A tryptophan, the largest of the amino acids, sits on a helix of the target, a toxin from Cytophagales. Around it are leucines, a phenylalanine and several glutamates, and farther along the site lies a loop near the N-terminus. The binder is a nanobody, with three loops called CDR1, CDR2 and CDR3.

Target sequence: MHNYYISEKALEDLENIWEYTDKQWSRQQANLYLEIIFAAIELISEDPLKNKEYKKLKRKYRASRVKSHVIFYLLTETGIIEIIRILHKSMDLNDKFE

Starting nanobody: QVQLVESGGGLVQPGGRLRLSCAASGFPVRLATIQWYRQSPGTERELVAAINVLSGSTDYGDSVKGRFTISRDNAKTTVYLEMNSLKPEDTATYYCSARTARGNYWGRGTQVTVSS

Co-folded model of the target and the binder:
């Protein structure tokens, strides 16, 4: 059983990634890229401590890279992960987190 | 370019069954909550069932609980409404709706008629 949920901001991030990929490449590539990102999320949920803490931020976010994007997540006290943001690797991160 | 297309409606006898489909394109349906609504002439639209496509979490209107089942395909591109033990009171136009981060979208509807 995989215990994760995706924040509202991360859902918006995913919609933006899909739309960009669809426009720049194809519908098929956009759907495939979502599958790749969700497969990465599933791997995170199976071993949430494998990825390093992202120490440049005040909160203890962990990060996992998938293709051109980085998945940022928190591990809750109950062992459930929360996917907080999914951001392009080149983005300035200082104003993307609360 | 967002499109929702319902199918599977028709005429069926009381006690019968139908399976409605909602196919979505122009947005990533796996990120949406898909809802089925129905409406008879002179009434307001009534929520029938809802599914969060990603989580699989479902909800049902009281009048259809135990008789209708909402589900999704493995690819998470199509949502189904299985309607069992149909009654004349289920006669309505059934609409698929998608709630997304960017807004709500509606299909054009499919007619379900339950009559002897």
């Amino acid at each position: 059983m995989h215990n994760y949920y995706i924040s509202e901001k991360a859902l918006e991030d995913l919609e933006n990634i899909w739309e960009y990929t669809d426009k720049q490449w194809s519908r098929q590539q956009a759907n495939l890229y979502l599958e790749i990102i969700f497969a990465a999320i599933e791997l995170i949920s199976e071993d949430p401590l494998k990825n390093k803490e992202y120490k440049k931020l005040k909160r203890k976010y962990r990060a996992s890279r998938v293709k051109s994007h980085v998945i940022f997540y928190l591990l809750t006290e109950t062992g459930i992960i929360e996917i907080i943001r999914i951001l392009h690797k080149s983005m300035d991160l200082n104003d993307k987190f609360e | 370019q967002v499109q929702l297309v319902e199918s599977g409606g028709g005429l069926v006898q009381p006690g019968g069954r139908l399976r409605l489909s909602c196919a979505a394109s122009g947005f990533p349906v796996r990120l949406a909550t898909i809802q089925w609504y129905r409406q008879s002439p002179g009434t307001e639209r009534e929520l029938v069932a809802a599914i969060n496509v990603l989580s699989g979490s479902t909800d049902y209107g009281d009048s259809v609980k135990g008789r209708f089942t909402i589900s999704r395909d493995n690819a998470k591109t199509t949502v189904y409404l299985e309607m069992n033990s149909l009654k004349p009171e289920d006669t309505a136009t059934y609409y698929c709706s998608a709630r997304t981060a960017r807004g709500n979208y509606w299909g054009r509807g499919t007619q379900v008629t339950v009559s002897s």

Residues are numbered sequentially along each chain, not by an antibody scheme. Every structure and every effect on binding here comes from a model's predictions, and none is measured.

At the outset, the binder's CDR1 lies against that tryptophan, Trp18, and the hydrophobic patch beside it. CDR2 meets the target's Ile6 and Phe38, and CDR3 faces its acidic stretch from Glu12 to Glu19. Each variant is built on the current lead and compared with it, beginning with the starting nanobody.

## Leu54 to Val, Arg102 to Leu

The variant with Leu54 to Val and Arg102 to Leu, modelled with the target, is seemingly a far weaker binder. In the current lead, Leu54 rests against the target's Ile6 and Phe38, while Arg102 forms salt bridges with its Glu15 and Glu19 and a hydrogen bond with Asn16. The variant has no reliable docked structure. Valine shortens a hydrophobic contact and leucine removes a charge facing acidic residues, so either could be responsible.

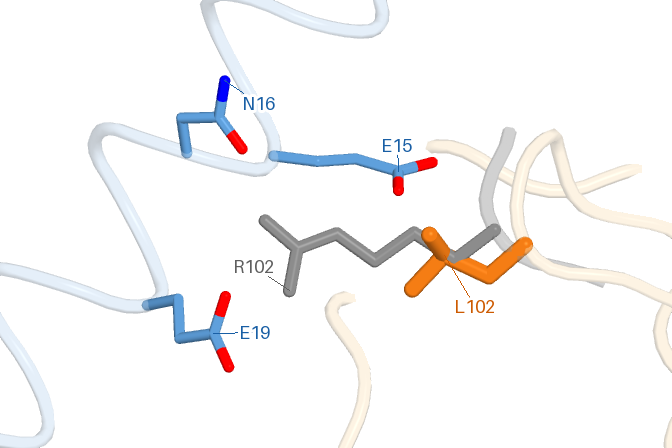
Arg102 to Leu, laid onto the earlier design's pose, with the old side chain gray, the new one orange and the target's Glu15, Asn16 and Glu19 blue. In every panel, a dashed line is a polar contact in that particular model; the text goes by what most predictions agree on, which may be fewer bonds.

## Pro28 to Gln

With Pro28 to Gln, the predicted association deteriorates sharply. Proline sits against the target's Trp18, and the model cannot place the glutamine variant with confidence. A longer, polar side chain may fit poorly so close to the indole ring.

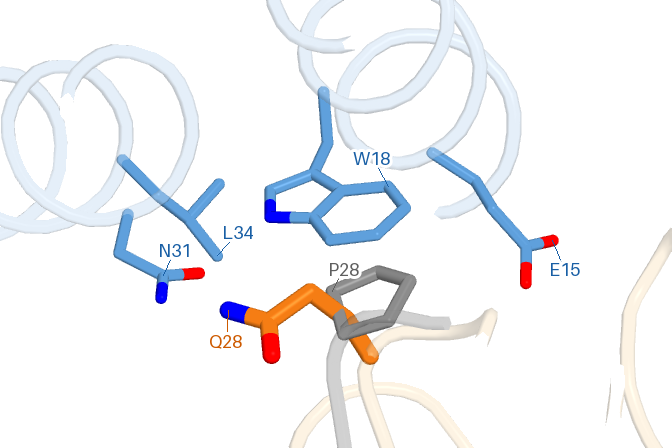
Pro28 to Gln, with the target's Glu15, Trp18 and Leu34.

## Pro28 to Arg

Upon changing Pro28 to Arg, the complex is predicted to form far less readily. Proline's contact with the target's Trp18 again gives way to an uncertain pose. Arginine can stack on aromatic rings, but its length may be more than this spot can hold.

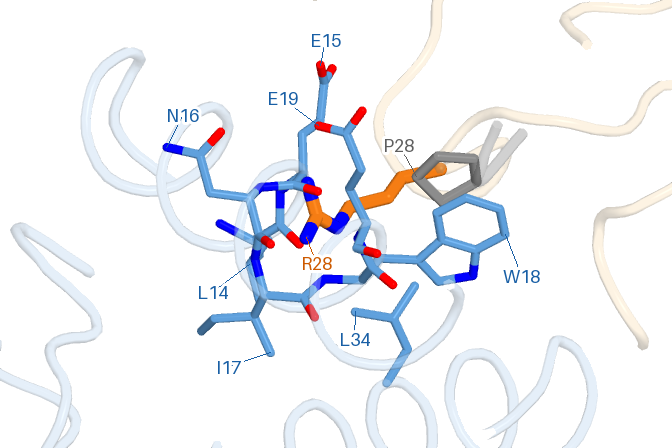
Pro28 to Arg, laid onto the earlier design's pose near the target's Glu15, Trp18 and Glu19.

## Leu31 to Trp

My reading of the prediction is that Leu31 to Trp greatly weakens binding. Leucine nestles among the target's Leu11, Leu14, Glu15 and Phe38, and no dependable complex emerges with tryptophan. Both residues are hydrophobic, so the likely trouble is a rigid double ring in a space suited to something smaller.

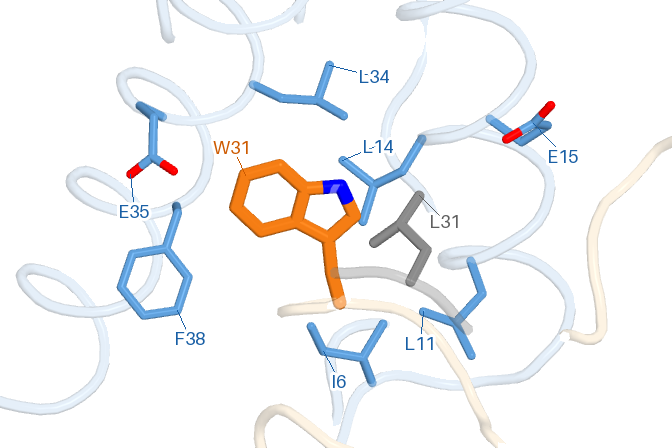
Leu31 to Trp, among the target's Leu11, Leu14, Glu15 and Phe38.

## Phe27 to Trp

Modelling Phe27 to Trp suggests poorer binding. The binder's Phe27 only grazes the target's Trp18, yet the variant's placement becomes uncertain, which so slight a contact does not explain. This position often supports CDR1 in nanobodies, so a larger ring might disturb the loop.

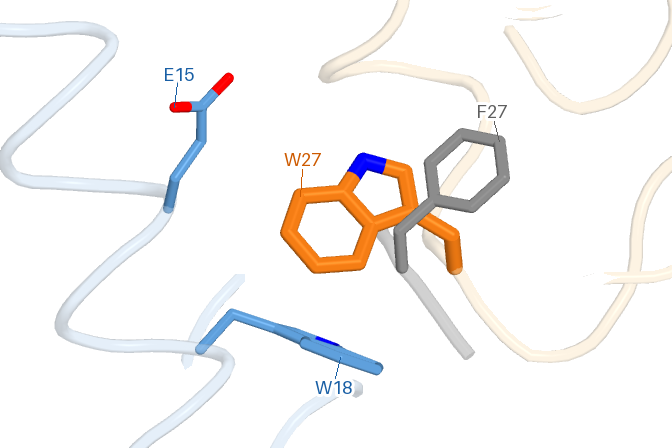
Phe27 to Trp, with the target's Glu15 and Trp18.

## Pro28 to Ile, Arg102 to Tyr

The variant with Pro28 to Ile and Arg102 to Tyr is, as modelled, a much weaker binder. Proline touches the target's Trp18 and arginine bonds with its Glu15, Asn16 and Glu19, whereas the variant finds no trustworthy arrangement. Added bulk at one position and lost charge at the other are both plausible causes.

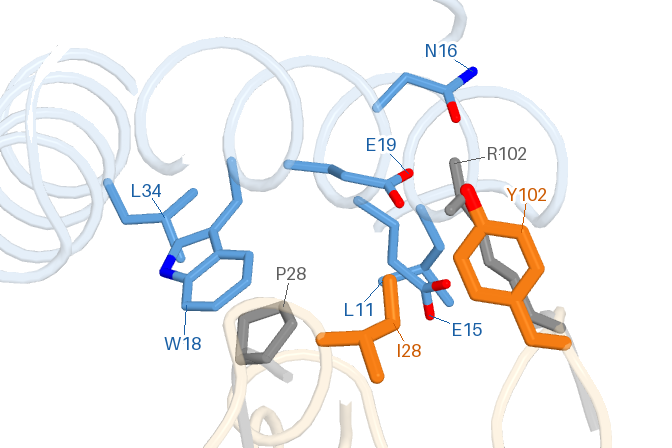
Pro28 to Ile and Arg102 to Tyr, laid onto the earlier design's pose near the target's Glu15, Asn16, Trp18 and Glu19.

## Ser55 to Tyr

With Ser55 to Tyr, the predicted association improves. Serine makes no lasting contact, but tyrosine lies along the target's His2, Tyr4 and Tyr5. Its backbone hydrogen-bonds to His2, and its side chain to the backbone of Ile6. The binder's Leu31 also gains a contact with the target's Leu34. A ring tipped with a hydroxyl seems well suited to a loop offering both aromatic surface and backbone partners. This variant becomes the current lead.

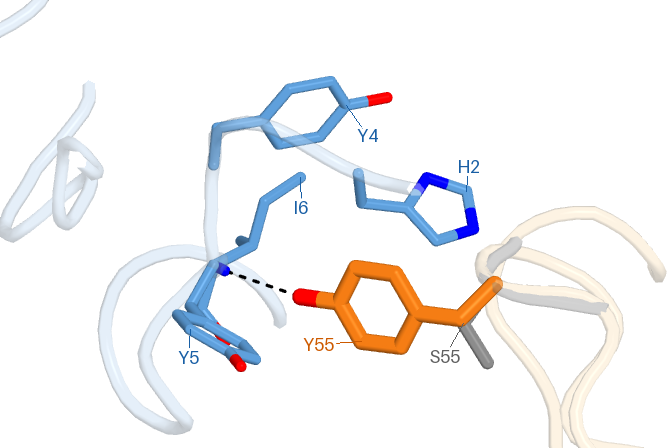
Ser55 to Tyr, with the target's His2, Tyr4, Tyr5 and Ile6.

## Gly26 to Leu

Upon changing Gly26 to Leu, the complex is predicted to form about as readily. Both residues merely brush the target's Trp18 and Arg27, although the backbone of the binder's Ser25 gains a hydrogen bond to that arginine. The leucine probably finds little to bury against at this edge, and the edit is not kept.

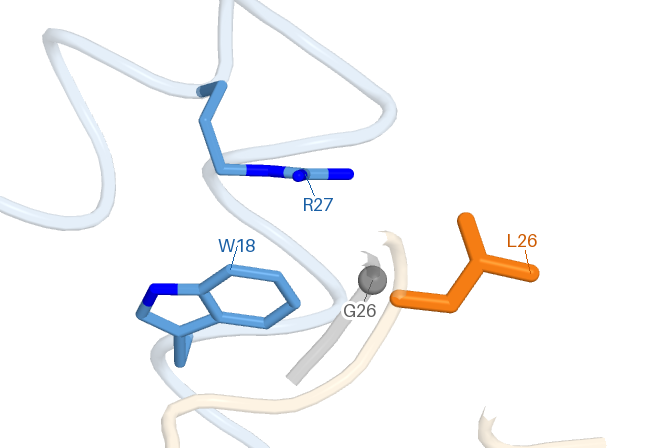
Gly26 to Leu, with the target's Trp18 and Arg27.

## Pro28 to Arg, with Tyr55 present

From the prediction, I expect Pro28 to Arg to weaken binding greatly here too. Proline now touches the target's Leu34 as well as Trp18, while arginine again leaves the pose unresolved. The extra contacts from the binder's Tyr55 apparently cannot offset a poor fit in CDR1.

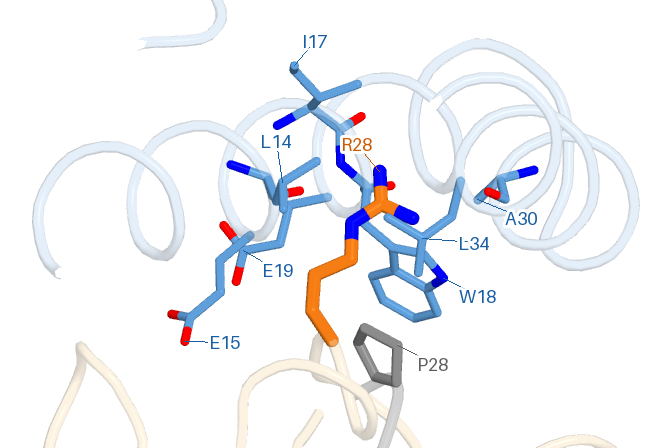
Pro28 to Arg, laid onto the earlier design's pose near the target's Glu15, Trp18 and Leu34.

## Leu31 to Ile, Ala101 to Tyr

Modelling Leu31 to Ile with Ala101 to Tyr suggests essentially unchanged binding. On the target, isoleucine trades Leu34 for Leu11 and keeps Leu14, Glu15 and Phe38. Tyrosine gives up alanine's contact with Leu11, lies against Glu12 and Glu15, and retains the backbone hydrogen bond to Glu15. The binder's Arg102 swaps its salt bridge with Glu15 for a backbone hydrogen bond, and its Pro28 shifts from Leu34 to Glu15. The edits could be neutral or could cancel, and neither is carried forward from this variant.

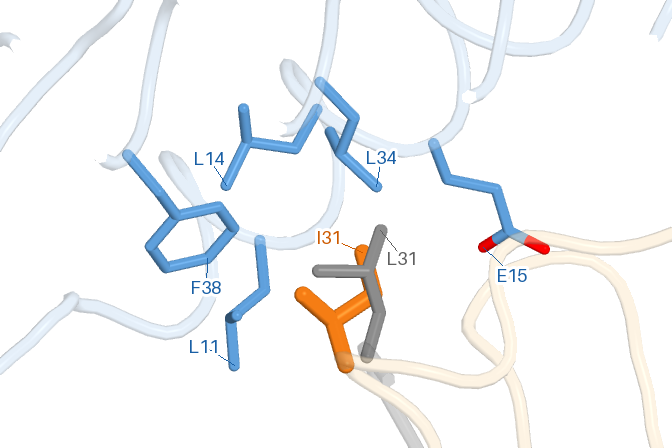
Leu31 to Ile, among the target's Leu11, Leu14, Glu15, Leu34 and Phe38.

## Pro28 to Ile

The Pro28 to Ile variant, modelled with the target, appears to be a weaker binder. Isoleucine keeps proline's contacts with the target's Trp18 and Leu34 and adds Glu15. However, the binder's Leu31 loses touch with Glu15 and Leu34, and its Ala101 loses the backbone hydrogen bond to Glu15. The branched side chain seems to make room for itself at its neighbours' expense.

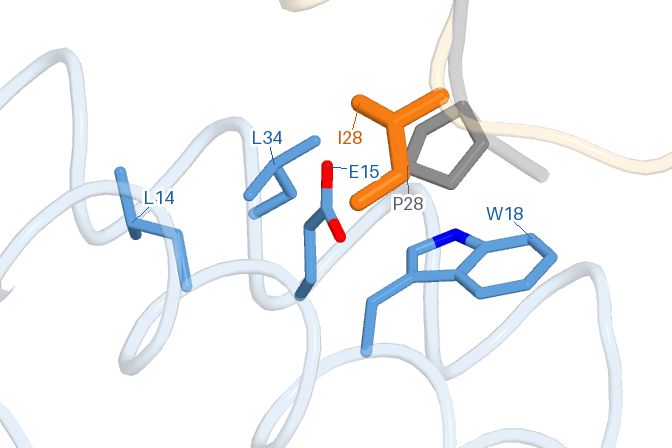
Pro28 to Ile, with the target's Leu14, Glu15, Trp18 and Leu34.

## Arg30 to Asn, Tyr55 to Trp

With Arg30 to Asn and Tyr55 to Trp, the computed association deteriorates. Arginine lies against the target's Phe38 and forms a salt bridge with Glu35, whereas asparagine only skims Leu34. Tryptophan covers the target's His2, Tyr4 and Ile6, but lacks tyrosine's hydrogen bonds and its contact with Tyr5. The binder's Pro28 and Leu54 also lose their contacts with Leu34 and Ile6, respectively. Both edits remove polar interactions, so the blame cannot be assigned.

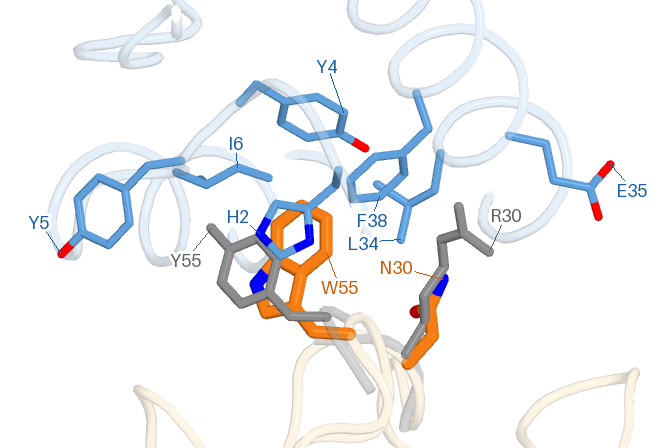
Arg30 to Asn and Tyr55 to Trp, with the target's His2, Tyr4, Tyr5, Ile6, Glu35 and Phe38.

## Leu54 to Tyr, Arg102 to Lys

Upon changing Leu54 to Tyr and Arg102 to Lys, the complex is predicted to form far more readily. Tyrosine keeps leucine's contact with the target's Phe38 and reaches Leu11 instead of Ile6, which the binder's Tyr55 now covers. Lysine preserves the bonds to the target's Asn16 and Glu19 and rests against Glu15 without a salt bridge. The binder's Pro28 gains Glu15 and its Arg30 gains Leu34, though Ala101 loses its backbone hydrogen bond.

The larger ring may fill the hydrophobic patch better while lysine maintains the positive charge, but their separate effects are unknown. Both edits enter the current lead.

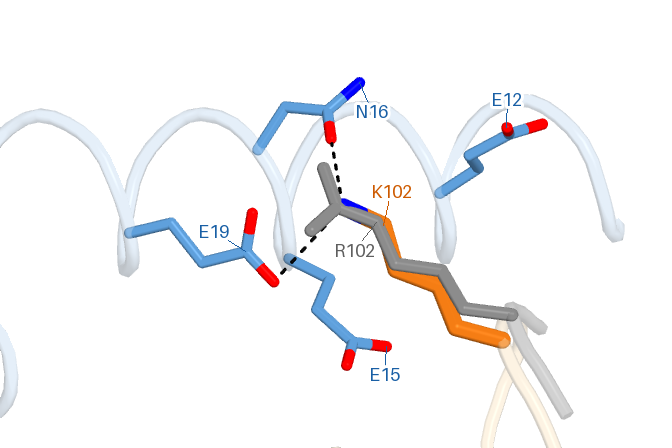
Arg102 to Lys, with the target's Glu12, Glu15, Asn16 and Glu19.

## Pro28 to Ile, with Tyr54 and Lys102 present

Going by the model, I expect Pro28 to Ile to weaken binding severely in this setting. Proline is now flanked by the target's Glu15, Trp18 and Leu34, and isoleucine yields no credible docked structure. Even a nonpolar replacement seems too bulky for this niche.

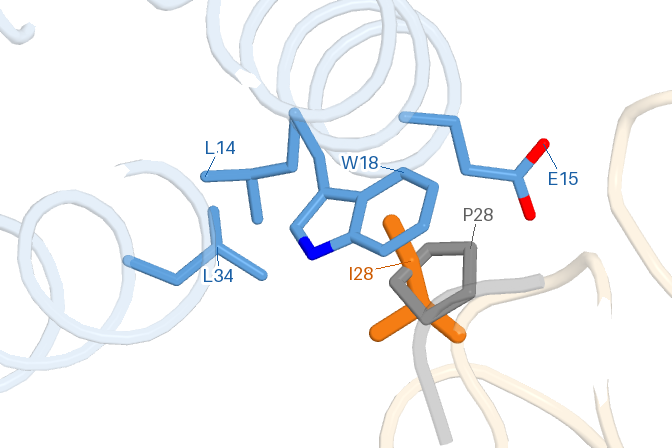
Pro28 to Ile, beside the target's Leu14, Glu15, Trp18 and Leu34.

## Pro28 to Ala

Modelling Pro28 to Ala suggests that binding stays about the same. Alanine retains the target's Trp18 while letting go of Glu15 and Leu34. Set beside glutamine, arginine and isoleucine, this implies that small size matters more here than proline's rigid ring. The current lead keeps proline.

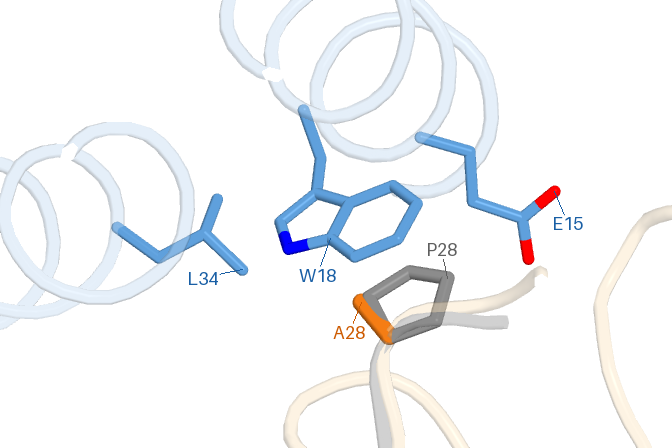
Pro28 to Ala, with the target's Glu15, Trp18 and Leu34.

## Leu31 to Ile

The Leu31 to Ile variant, modelled with the target, is seemingly a stronger binder. Isoleucine again exchanges the target's Leu34 for Leu11, keeping Leu14, Glu15 and Phe38. In CDR3, the binder's Thr100 and the backbones of Ala101 and Lys102 all gain hydrogen bonds to Glu15. Moving the branch point without adding volume may let CDR3 settle around that glutamate.

The earlier, neutral variant with this edit also carried Tyr101 and was built on a different lead, and either could account for the difference. Ile31 joins the current lead.

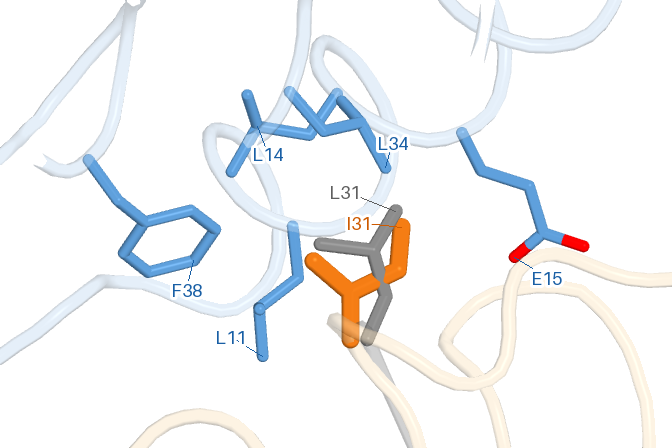
Leu31 to Ile, with the target's Leu11, Leu14, Glu15, Leu34 and Phe38.

## Thr100 to Asn

With Thr100 to Asn, the predicted association deteriorates. Asparagine still hydrogen-bonds to the target's Glu15 and also presses against it, but the binder's Ala101 loses its backbone bond to that residue. Ile31 parts from the target's Leu11, and Pro28 moves from Glu15 to Leu34. The longer donor probably preserves one bond while unsettling the geometry around it.

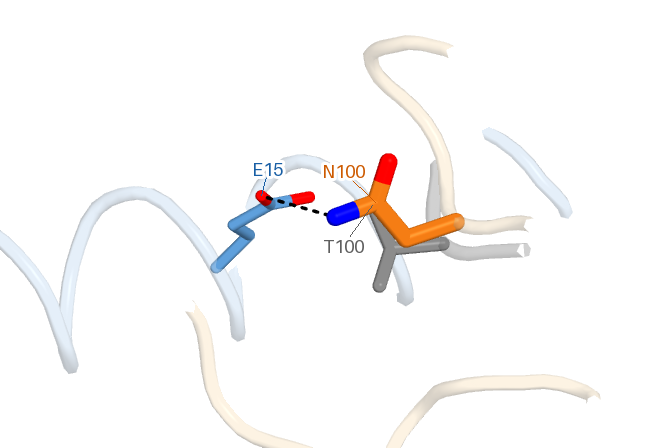
Thr100 to Asn, with the target's Glu15.

## Arg30 to Thr

Upon changing Arg30 to Thr, the complex is predicted to form much less readily. Arginine stretches across the target's Leu34, Glu35 and Phe38 and makes a salt bridge with Glu35. Threonine, short and neutral like the earlier asparagine, makes only glancing contact with Leu34 and Phe38. This single edit suggests that arginine's reach, its charge or both are important.

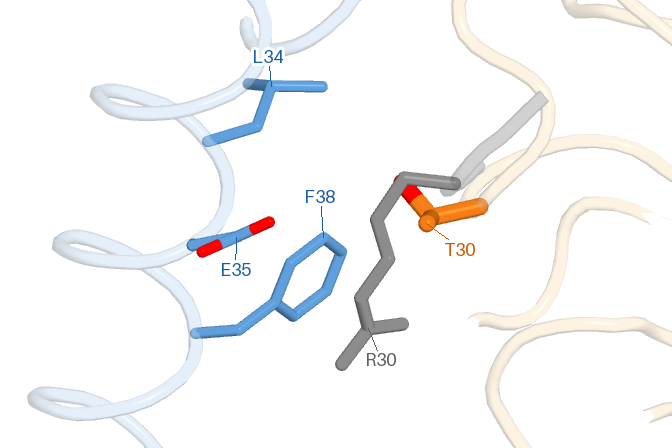
Arg30 to Thr, with the target's Leu34, Glu35 and Phe38.

## Ser57 to Met, Ala101 to Thr

My reading of the prediction is that Ser57 to Met with Ala101 to Thr weakens binding. Methionine, like serine, scarcely reaches the target's His2. Threonine keeps alanine's contacts with the target's Leu11 and Glu12, but bonds to Glu15 through its side chain instead of its backbone. The binder's Thr100 and the Lys102 backbone both lose their hydrogen bonds to Glu15. That disruption points toward the threonine, though neither edit is tested alone.

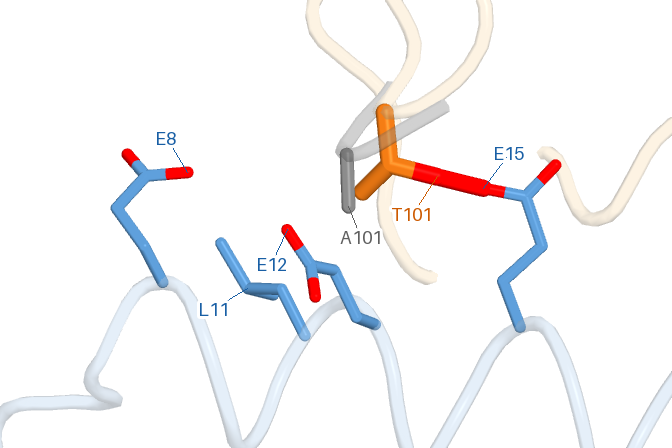
Ala101 to Thr, with the target's Glu8, Leu11, Glu12 and Glu15.

## The best design and what the target favors

The best design carries Ser55 to Tyr, Leu54 to Tyr, Arg102 to Lys and Leu31 to Ile. It is predicted to bind far better than the starting nanobody, with a confidently modelled interface.

Final nanobody: QVQLVESGGGLVQPGGRLRLSCAASGFPVRIATIQWYRQSPGTERELVAAINVYYGSTDYGDSVKGRFTISRDNAKTTVYLEMNSLKPEDTATYYCSARTAKGNYWGRGTQVTVSS

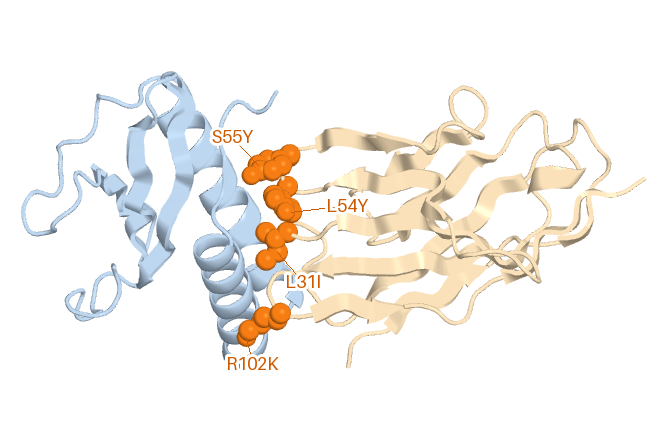
The whole final complex, with the target pale blue, the binder pale orange and the side chains that differ from the start as orange spheres.

In CDR1, the predictions favor close fit. Binder position 28 needs a small residue, proline or alanine, against the target's Trp18. Position 31 suits a medium aliphatic side chain, best isoleucine, among the target's Leu11, Leu14 and Phe38. Position 30 favors a long, positive arginine that crosses Phe38 and pairs with Glu35.

In CDR2, the predictions favor aromatic rings. The binder's Tyr55 lies along the target's N-terminal loop and bonds to the Ile6 backbone. Its Tyr54 covers Leu11 and Phe38 and adds a backbone hydrogen bond to Tyr4, although its benefit is seen only together with Lys102.

In CDR3, they favor hydrogen-bond donors gathered around the target's Glu15, supplied by Thr100 and the backbones of residues 101 and 102. A positive side chain at 102 suits the target's Asn16 and Glu19, though the uncharged alternatives appear only in paired edits.

The predictions argue against larger side chains at binder position 28, tryptophan at 27 or 31, short neutral residues at 30, and CDR3 edits that keep their own hydrogen bond to the target's Glu15 while costing their neighbours theirs.